# Nanobody substitutions at the interface with a DUF2023 protein

The target is a bacterial DUF2023 domain-containing protein.

Target sequence: MKVLAHHIYEYKKGLRSLVLHTLDASYEAEAVRRLERNNISYLIRRVNKRKINIFFGNKACVHVVTSFGDKPLNAFTPEEDFILGIMLGYNRTEQCKRYLARKEIFEIEAETARDLSFLPSGSLEKTG

Starting nanobody (VHH), numbered sequentially along the chain: EVQLVESGGRLVRTGGSLRLSCAASGYTSDTYLMGWFRQAPGKEREVVAAISLFFGSTWYADSVKGRFTISRDNAKNTVYLQMNSLKPEDTAVYYCARAAYYSPGDTRRAYYNYWGQGTQVTVSS

A model of the two together, with the target as the first chain:
Amino acid sequence: MKVLAHHIYEYKKGLRSLVLHTLDASYEAEAVRRLERNNISYLIRRVNKRKINIFFGNKACVHVVTSFGDKPLNAFTPEEDFILGIMLGYNRTEQCKRYLARKEIFEIEAETARDLSFLPSGSLEKTG
Amino acid sequence: EVQLVESGGRLVRTGGSLRLSCAASGYTSDTYLMGWFRQAPGKEREVVAAISLFFGSTWYADSVKGRFTISRDNAKNTVYLQMNSLKPEDTAVYYCARAAYYSPGDTRRAYYNYWGQGTQVTVSS
Repeated sequence: MKVLAHHIYEYKKGLRSLVLHTLDASYEAEAVRRLERNNISYLIRRVNKRKINIFFGNKACVHVVTSFGDKPLNAFTPEEDFILGIMLGYNRTEQCKRYLARKEIFEIEAETARDLSFLPSGSLEKTG
Repeated sequence: EVQLVESGGRLVRTGGSLRLSCAASGYTSDTYLMGWFRQAPGKEREVVAAISLFFGSTWYADSVKGRFTISRDNAKNTVYLQMNSLKPEDTAVYYCARAAYYSPGDTRRAYYNYWGQGTQVTVSS
């Protein structure tokens, strides 16, 4: 809860546009109370029986995260992950590098599955 | 999945009162903002009132302030809309809705992701 109070302070000072904070689910009621008393938009996502994720901040940012759907962070597409990282205020260059790596890994895995299953020997060719 | 069922809509005379109910079932524990919307024939659906399910904070459209009251019963997972001093322009299908996230004072339909099927309220002259 002390970390949440610090994050609320940072948001109110304009240092962050969106905050992602993970809490024990037993603190959900107190967290919600603090956010509502401060007139802050928020979204709760359950991680498991014991943990929740709270996204809070600017209502446009919270709306964007909501539009990704109710799914765990590790199920985000490279695009969703990139948008989230930018909104959280992570380094833009590092988020671009992360995005490119995830697109390449995703494409490499799809190509490898096809090659192993049914593609004739790397005739290749075609480019593309 | 979340299911919302509205009830209580009927014909009433101008100046009358009516209470609508919205019962929630299924997994509802992760949504903290609920609202009532209405849609008159040929018009866009508009927000009427909203309530925080946890803290109890309320919001009302200007057209209904002082006449309508939104409330909740946590034990029954039910939200109510008490409508007093009804006017013919209150005639509409009333929808209960739940937002997937909390946004204070937000009236936009896009912030609500679960909807009931609606209940008809008709106010006669």

All structures and binding effects described here are predicted by computation, and none has been measured in the laboratory.

## CDR3 and CDR1 near the target's basic residues

The first design makes the substitution A110→K in CDR3, where the alanine only grazes target H63. Predicted affinity falls, and the starting nanobody remains the working design. The variant has no reliable modelled pose, so the cause is uncertain, though a long, positive side chain may be unwelcome beside the target helix that carries K59.

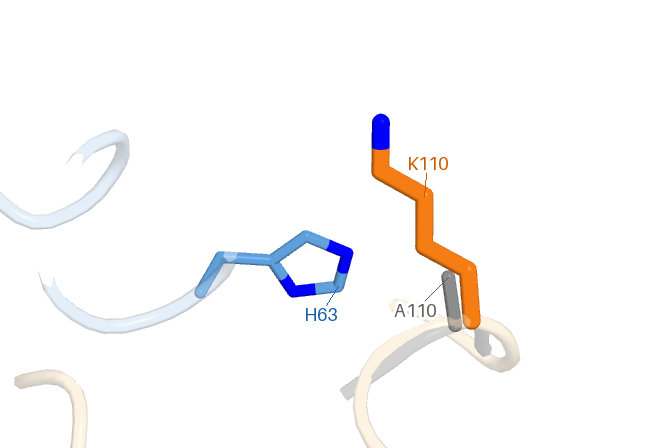
A110→K beside target H63, with the old side chain in gray, the new one in orange and the target in blue. These views use one predicted model apiece and draw its polar contacts as dashes; some don't hold up in repeat predictions, and the text doesn't count them.

R108→D reverses the charge of a CDR3 arginine that lies close to the positive K59 of the target. Predicted affinity rises, and this becomes the working design. D108 makes no lasting contact with the target, so the gain probably comes from removing repulsion. Elsewhere, binder F55 trades its packing against target R37 for V32.

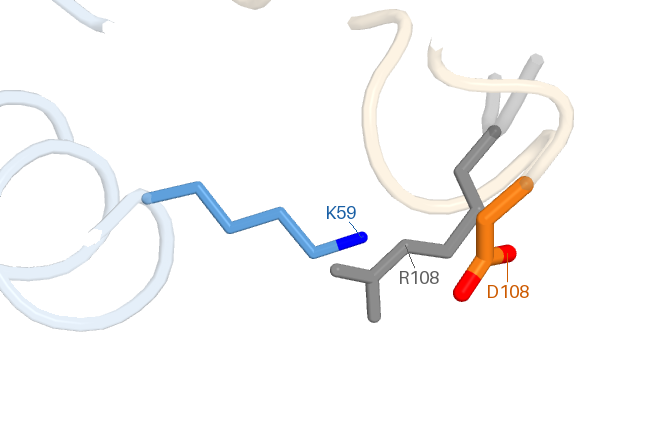
R108→D, shown with target K59.

S29→T/D30→E/D106→T alters three polar contacts. In CDR1, S29 hydrogen-bonds to target R46 and D30 forms a salt bridge with it, while D106 in CDR3 pairs with target K59. Predicted affinity decreases sharply, and the set is dropped. No dependable pose emerges. Threonine cannot keep the salt bridge to K59, which is one plausible cost, but the CDR1 changes could also be responsible.

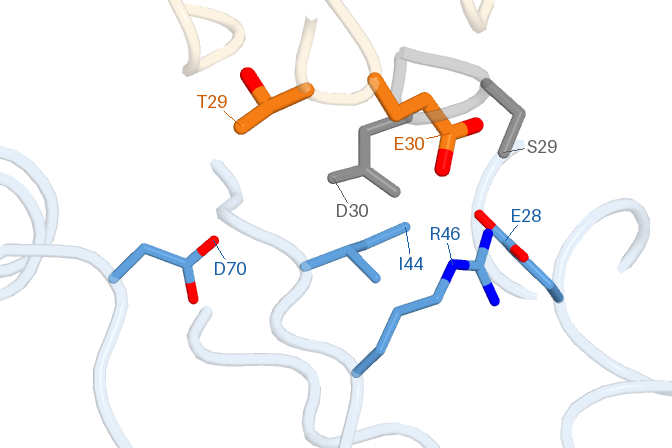
S29→T and D30→E laid onto the working design's pose, with target E28, I44, R46 and D70.

## The target's 39–41 loop and the flanking helices

P104→L replaces a CDR3 proline that rests against target N39, I40 and S41, where a loop runs into a strand. The result is a large fall in predicted affinity, so proline stays. The variant cannot be placed on the target with any certainty. Proline restricts the backbone, and it may hold CDR3 in a shape that suits this surface.

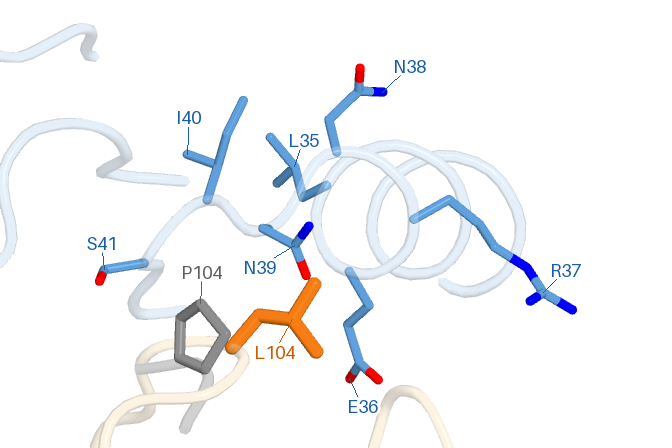
P104→L laid onto the working design's pose, beside target residues L35 through S41.

In CDR2, F55→S removes a ring that lies against V32, R33 and E36 on a target helix. Predicted affinity increases, and S55 joins D108 in the working design. The serine hydrogen-bonds to target E36, and the neighboring binder residue F54 now packs against target R33. A smaller side chain may let F54 settle against the helix while also giving the glutamate a partner.

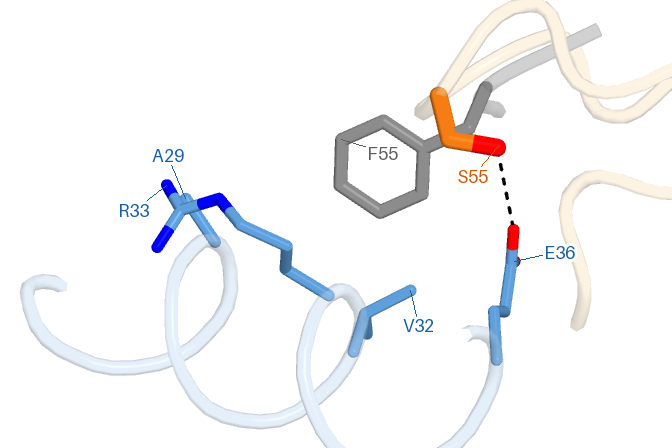
F55→S facing target A29, V32, R33 and E36.

A100→N enlarges a CDR3 alanine that brushes target L43 and T66. Predicted affinity decreases, and the substitution is set aside. The asparagine touches the same residues just as lightly, and binder D30 is no longer close to the like charge of target D70. These contacts do not explain the loss.

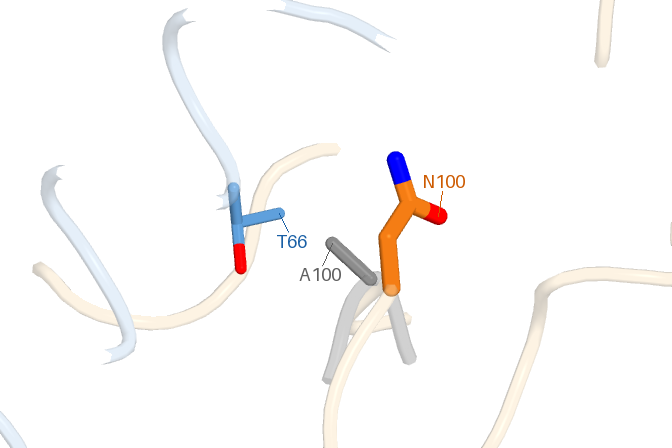
A100→N next to target T66.

S103→G strips the side chain from a CDR3 serine in faint contact with target S41 and K59. Predicted affinity falls steeply, so the serine is kept. The glycine retains only a light touch on S41. So small a contact change hardly accounts for the result, and the added flexibility of glycine may be unsettling the loop.

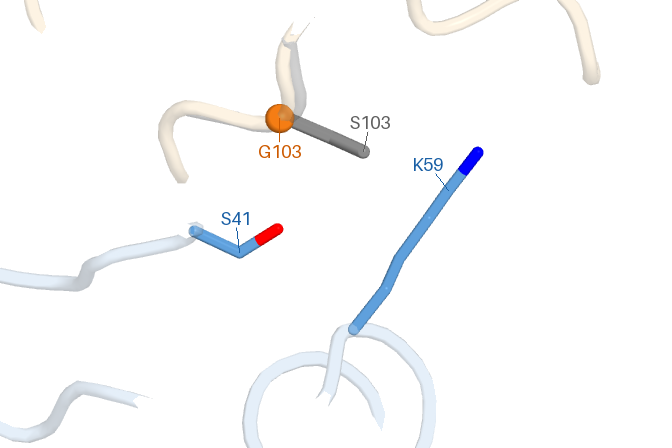
S103→G with target S41 and K59.

S55→H replaces the CDR2 serine that hydrogen-bonds to target E36. A large decrease in predicted affinity follows, and the working design keeps S55. Histidine lies against target R33 and E36 without that hydrogen bond, and binder F54 loses its contact with R33. Taken with the earlier phenylalanine, this suggests that a rigid ring at 55 can interfere with the seating of F54.

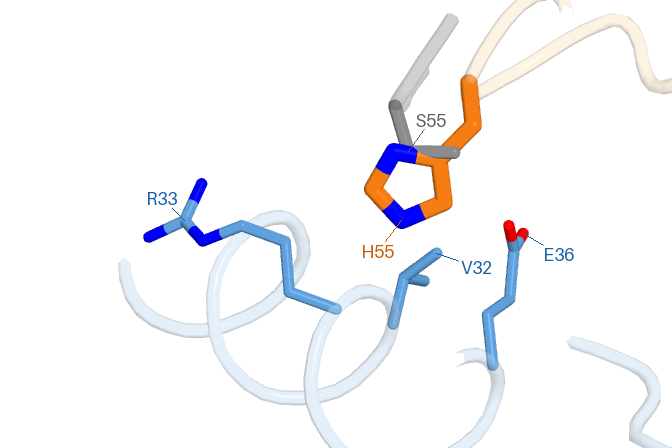
S55→H beside target V32, R33 and E36.

## Aromatic residues around the target's strand

F54→S/Y102→W/Y111→F changes three aromatics. F54 in CDR2 covers target A29, V32 and R33. In CDR3, Y102 packs against target E36 and Y42 and makes a backbone-to-backbone hydrogen bond with Y42, while Y111 rests on target K59 and H63. Predicted affinity falls sharply, and none of the three is kept.

S54 hydrogen-bonds to target E36 and Y42, W102 keeps the tyrosine's contacts and adds target N39 and I40, and F111 has the same partners as before. The lost packing at 54 is a likely cost, although this design does not isolate it.

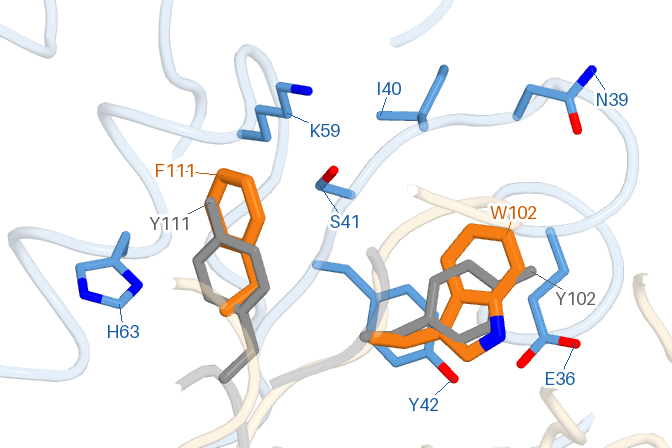
Y102→W and Y111→F among target E36, N39, I40, S41, Y42, K59 and H63.

S52→A/S57→D/Y101→D also spans CDR2 and CDR3. S52 hydrogen-bonds to target E36, and S57 has no regular partner. Y101 nestles among target L43, K59, V62, H63 and T66, with a hydrogen bond to H63. Predicted affinity decreases greatly, leaving the working design unchanged, and no trustworthy pose is found. A short, charged aspartate probably suits the tyrosine's partly hydrophobic site poorly, but losing the S52 hydroxyl or adding a charge at 57 may contribute.

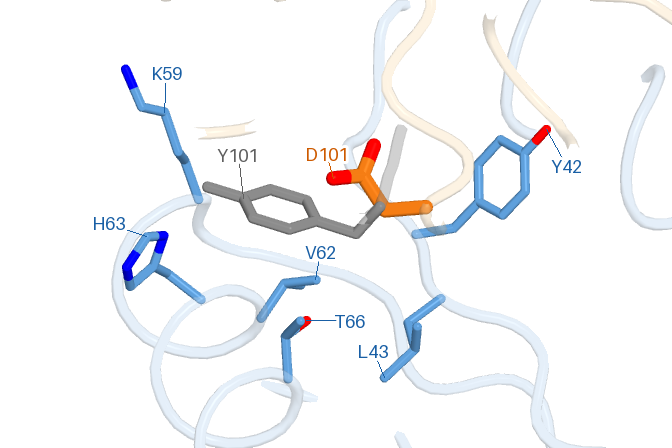
Y101→D laid onto the working design's pose, with target Y42, L43, K59, V62, H63 and T66.

The next design is Y32→S/Y102→I/P104→W. Y32 in CDR1 hydrogen-bonds to target E28 and leans on I44, Y102 lies against target E36 and Y42, and P104 covers target N39 to S41. Predicted affinity falls, and the set is not carried forward.

S32 loses steady contact with the target. I102 keeps both its backbone bond and its packing with target Y42 but leaves E36, which W104 now touches in place of the proline's partners. In CDR2, S52 loses its bond to target E36, and F54 comes away from target A29 and R33. The cost may therefore be spread over several loops.

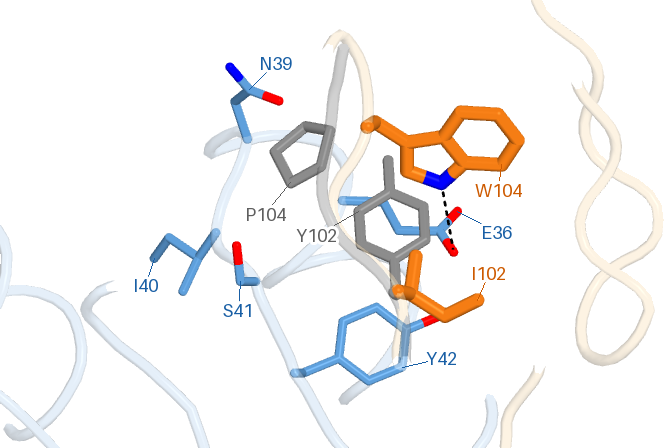
Y102→I and P104→W with target E36, N39, I40, S41 and Y42.

Made alone, Y102→I exchanges the ring lying on target E36 and Y42 for a branched aliphatic side chain. Predicted affinity decreases steeply, so tyrosine stays. No convincing pose is obtained, but isoleucine plausibly lacks the reach and flat face needed to span both residues. The preceding design contains the same substitution and loses less, which suggests that its effect depends on the residues around it.

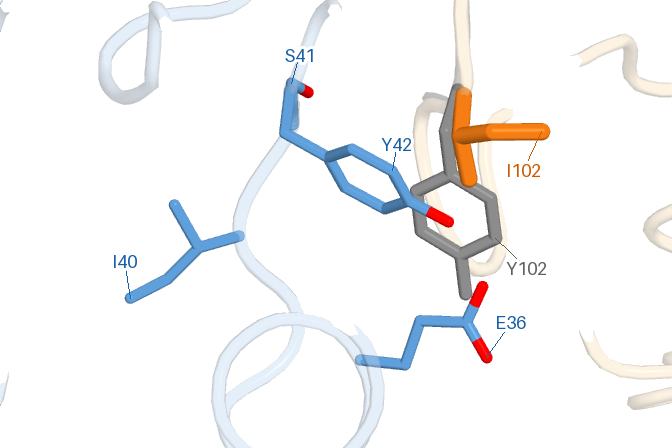
Y102→I beside target E36, I40, S41 and Y42.

## The rim of the interface

D30→N/S55→L/R109→P changes one residue in each CDR. In the working design, D30 has a backbone-to-backbone hydrogen bond with target I44 and a salt bridge with target R45, but it also sits near the target's negative D70. S55 hydrogen-bonds to target E36, and R109 has no persistent contact. Predicted affinity rises, and all three substitutions enter the working design.

L55 packs against target R33 and E36, while N30 and P109 make no stable contacts. Leucine may supply packing without displacing binder F54, asparagine may relieve repulsion from target D70, and proline may stiffen CDR3. Their shares of the gain cannot be separated.

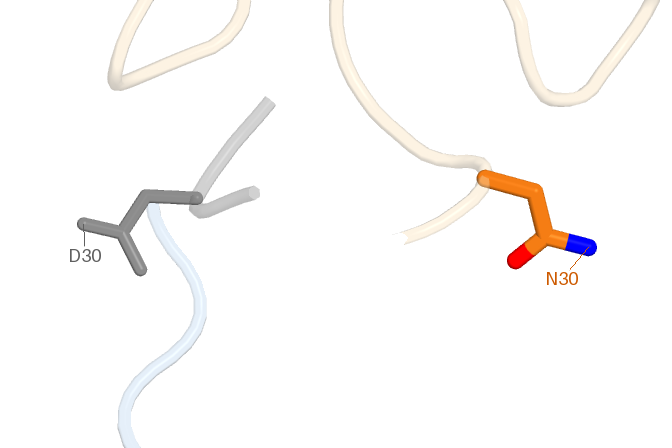
D30→N with the earlier binder laid onto the new pose and no target residue near enough to draw.

Y111→E puts an acid in place of a CDR3 tyrosine that now only skims target K59. Predicted affinity decreases, and Y111 is retained. The glutamate packs against target K59 and H63 and hydrogen-bonds to H63, and binder S103 gains a bond to target S41. Binder Y32 gives up its bond to the backbone of target I44 for contacts with E28 and V32. The added contacts do not explain a loss, though the change at Y32 or the cost of partly burying a charge might outweigh them.

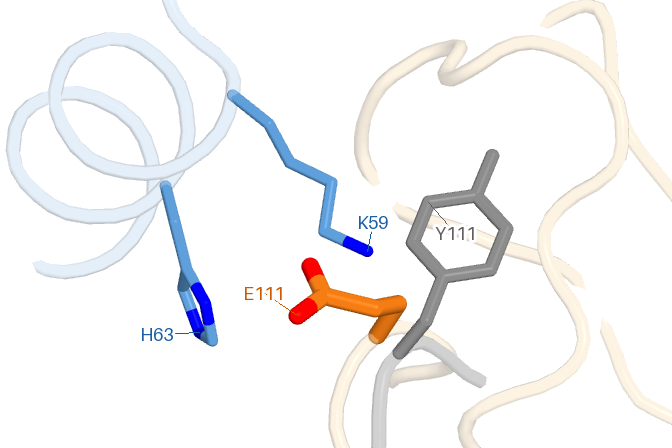
Y111→E facing target K59 and H63.

## The CDR2 and CDR3 core

F54→D replaces the ring that covers target A29, V32 and R33. Predicted affinity falls by a wide margin, and phenylalanine stays. The aspartate loses that packing and sits near the like charge of target E28, while binder S103 gains a hydrogen bond to target S41. Lost hydrophobic contact and new repulsion probably both count against it.

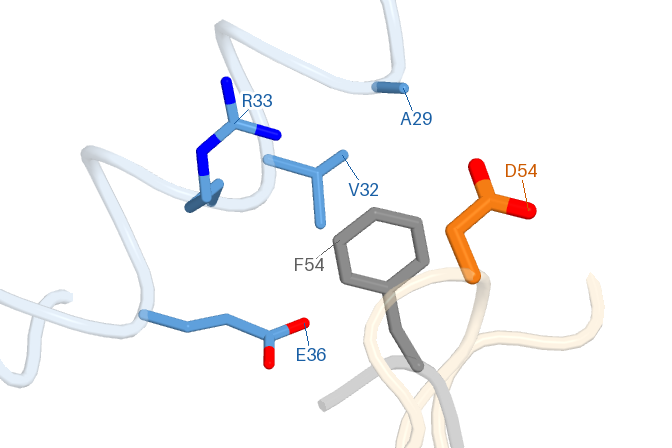
F54→D against target A29, V32, R33 and E36.

Y101→A/Y102→R/Y111→A removes three CDR3 tyrosines. Y101 sits between target L43 and the helix spanning K59 to T66, Y102 lies on target E36 and Y42, and Y111 just reaches target K59. The decrease in predicted affinity is large, and the working design is unchanged.

The binder shifts on the target. A101 holds only target L43, R102 keeps the tyrosine's contacts, and A111 meets target H63. Binder Y32 rearranges its contacts, and target S41 loses P104 while gaining a bond from S103. The vacated site at 101 is a likely cause, but the other substitutions may share the cost.

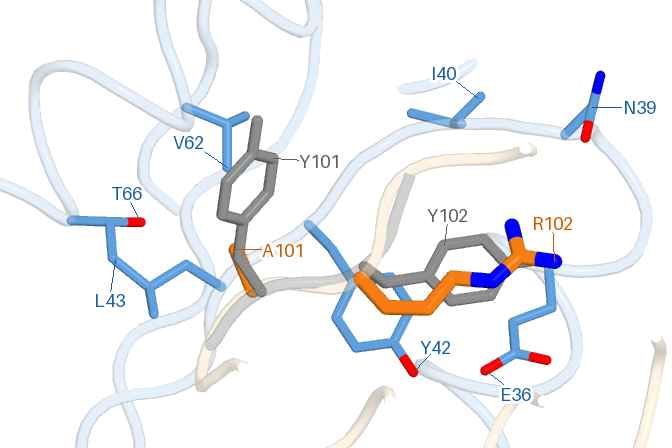
Y101→A and Y102→R with target E36, N39, I40, Y42, L43, V62 and T66.

F54→I/Y101→W/Y102→M puts other hydrophobic residues at three sites: F54 on target A29, V32 and R33, Y101 between target L43 and the H63 helix, and Y102 on target E36 and Y42. Predicted affinity falls heavily, and the set is discarded.

I54 makes only glancing contact with target V32, E36 and Y42. W101 keeps the tyrosine's packing partners and adds target S41 but lacks the hydrogen bond to H63, and M102 preserves the old contacts. Several smaller changes occur around them, including binder P104 leaving target S41. Hydrophobic character alone seems insufficient, although no single substitution can be blamed.

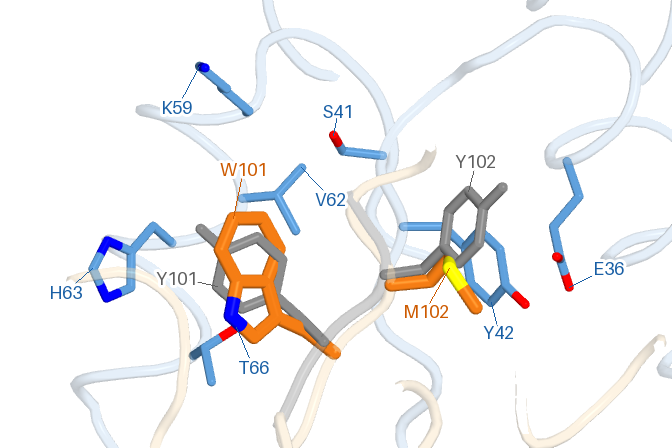
Y101→W and Y102→M among target E36, S41, Y42, K59, V62, H63 and T66.

S103→R lengthens the CDR3 serine that now rests against target K59. Predicted affinity decreases sharply, so S103 remains. The variant has no credible pose to inspect, but arginine would bring bulk and positive charge next to the lysine. Since glycine also fares poorly, the position seems to favor a small side chain over either a large one or none.

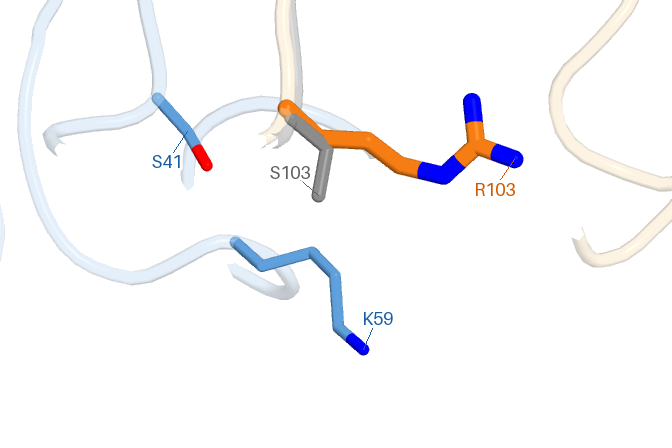
S103→R with target S41 and K59.

## The interface as a whole

The best design carries D30→N/F55→L/R108→D/R109→P relative to the start. Its predicted affinity is much higher than that of the starting nanobody, though its modelled interface is only moderately certain.

Best design: EVQLVESGGRLVRTGGSLRLSCAASGYTSNTYLMGWFRQAPGKEREVVAAISLFLGSTWYADSVKGRFTISRDNAKNTVYLQMNSLKPEDTAVYYCARAAYYSPGDTDPAYYNYWGQGTQVTVSS

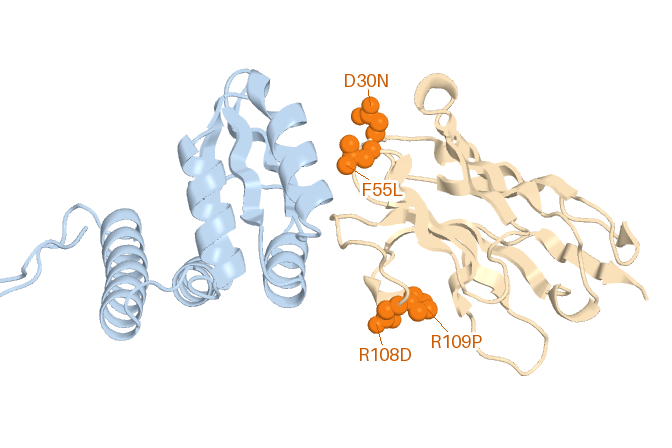
The whole complex, with the target in pale blue, the binder in pale orange and the side chains that differ from the start as orange spheres.

The predictions favor an intact CDR3 stretch from 101 to 104. Y101 fills the space between target L43 and the K59–T66 helix and hydrogen-bonds to H63, although it is only ever replaced alongside other residues. Y102 lies on target E36 and Y42 and pairs with the strand's backbone. A small serine suits 103, and proline at 104 fits against target N39 to S41.

In CDR2, the predictions favor phenylalanine at 54 over target A29, V32 and R33, with serine or leucine beside it at 55 in preference to a ring. Binder S52 bonds to target E36, and Y32 in CDR1 meets target Y42 and I44, but neither is tested alone. Near target K59, the favored designs keep the D106 salt bridge and have aspartate in place of arginine at 108.

The changes to avoid, by these predictions, are positive charge at binder positions 103, 108 and 110, an acid at 54 or 111, asparagine at 100, glycine at 103, and loss of the aromatic rings at 54, 101 and 102 or the proline at 104.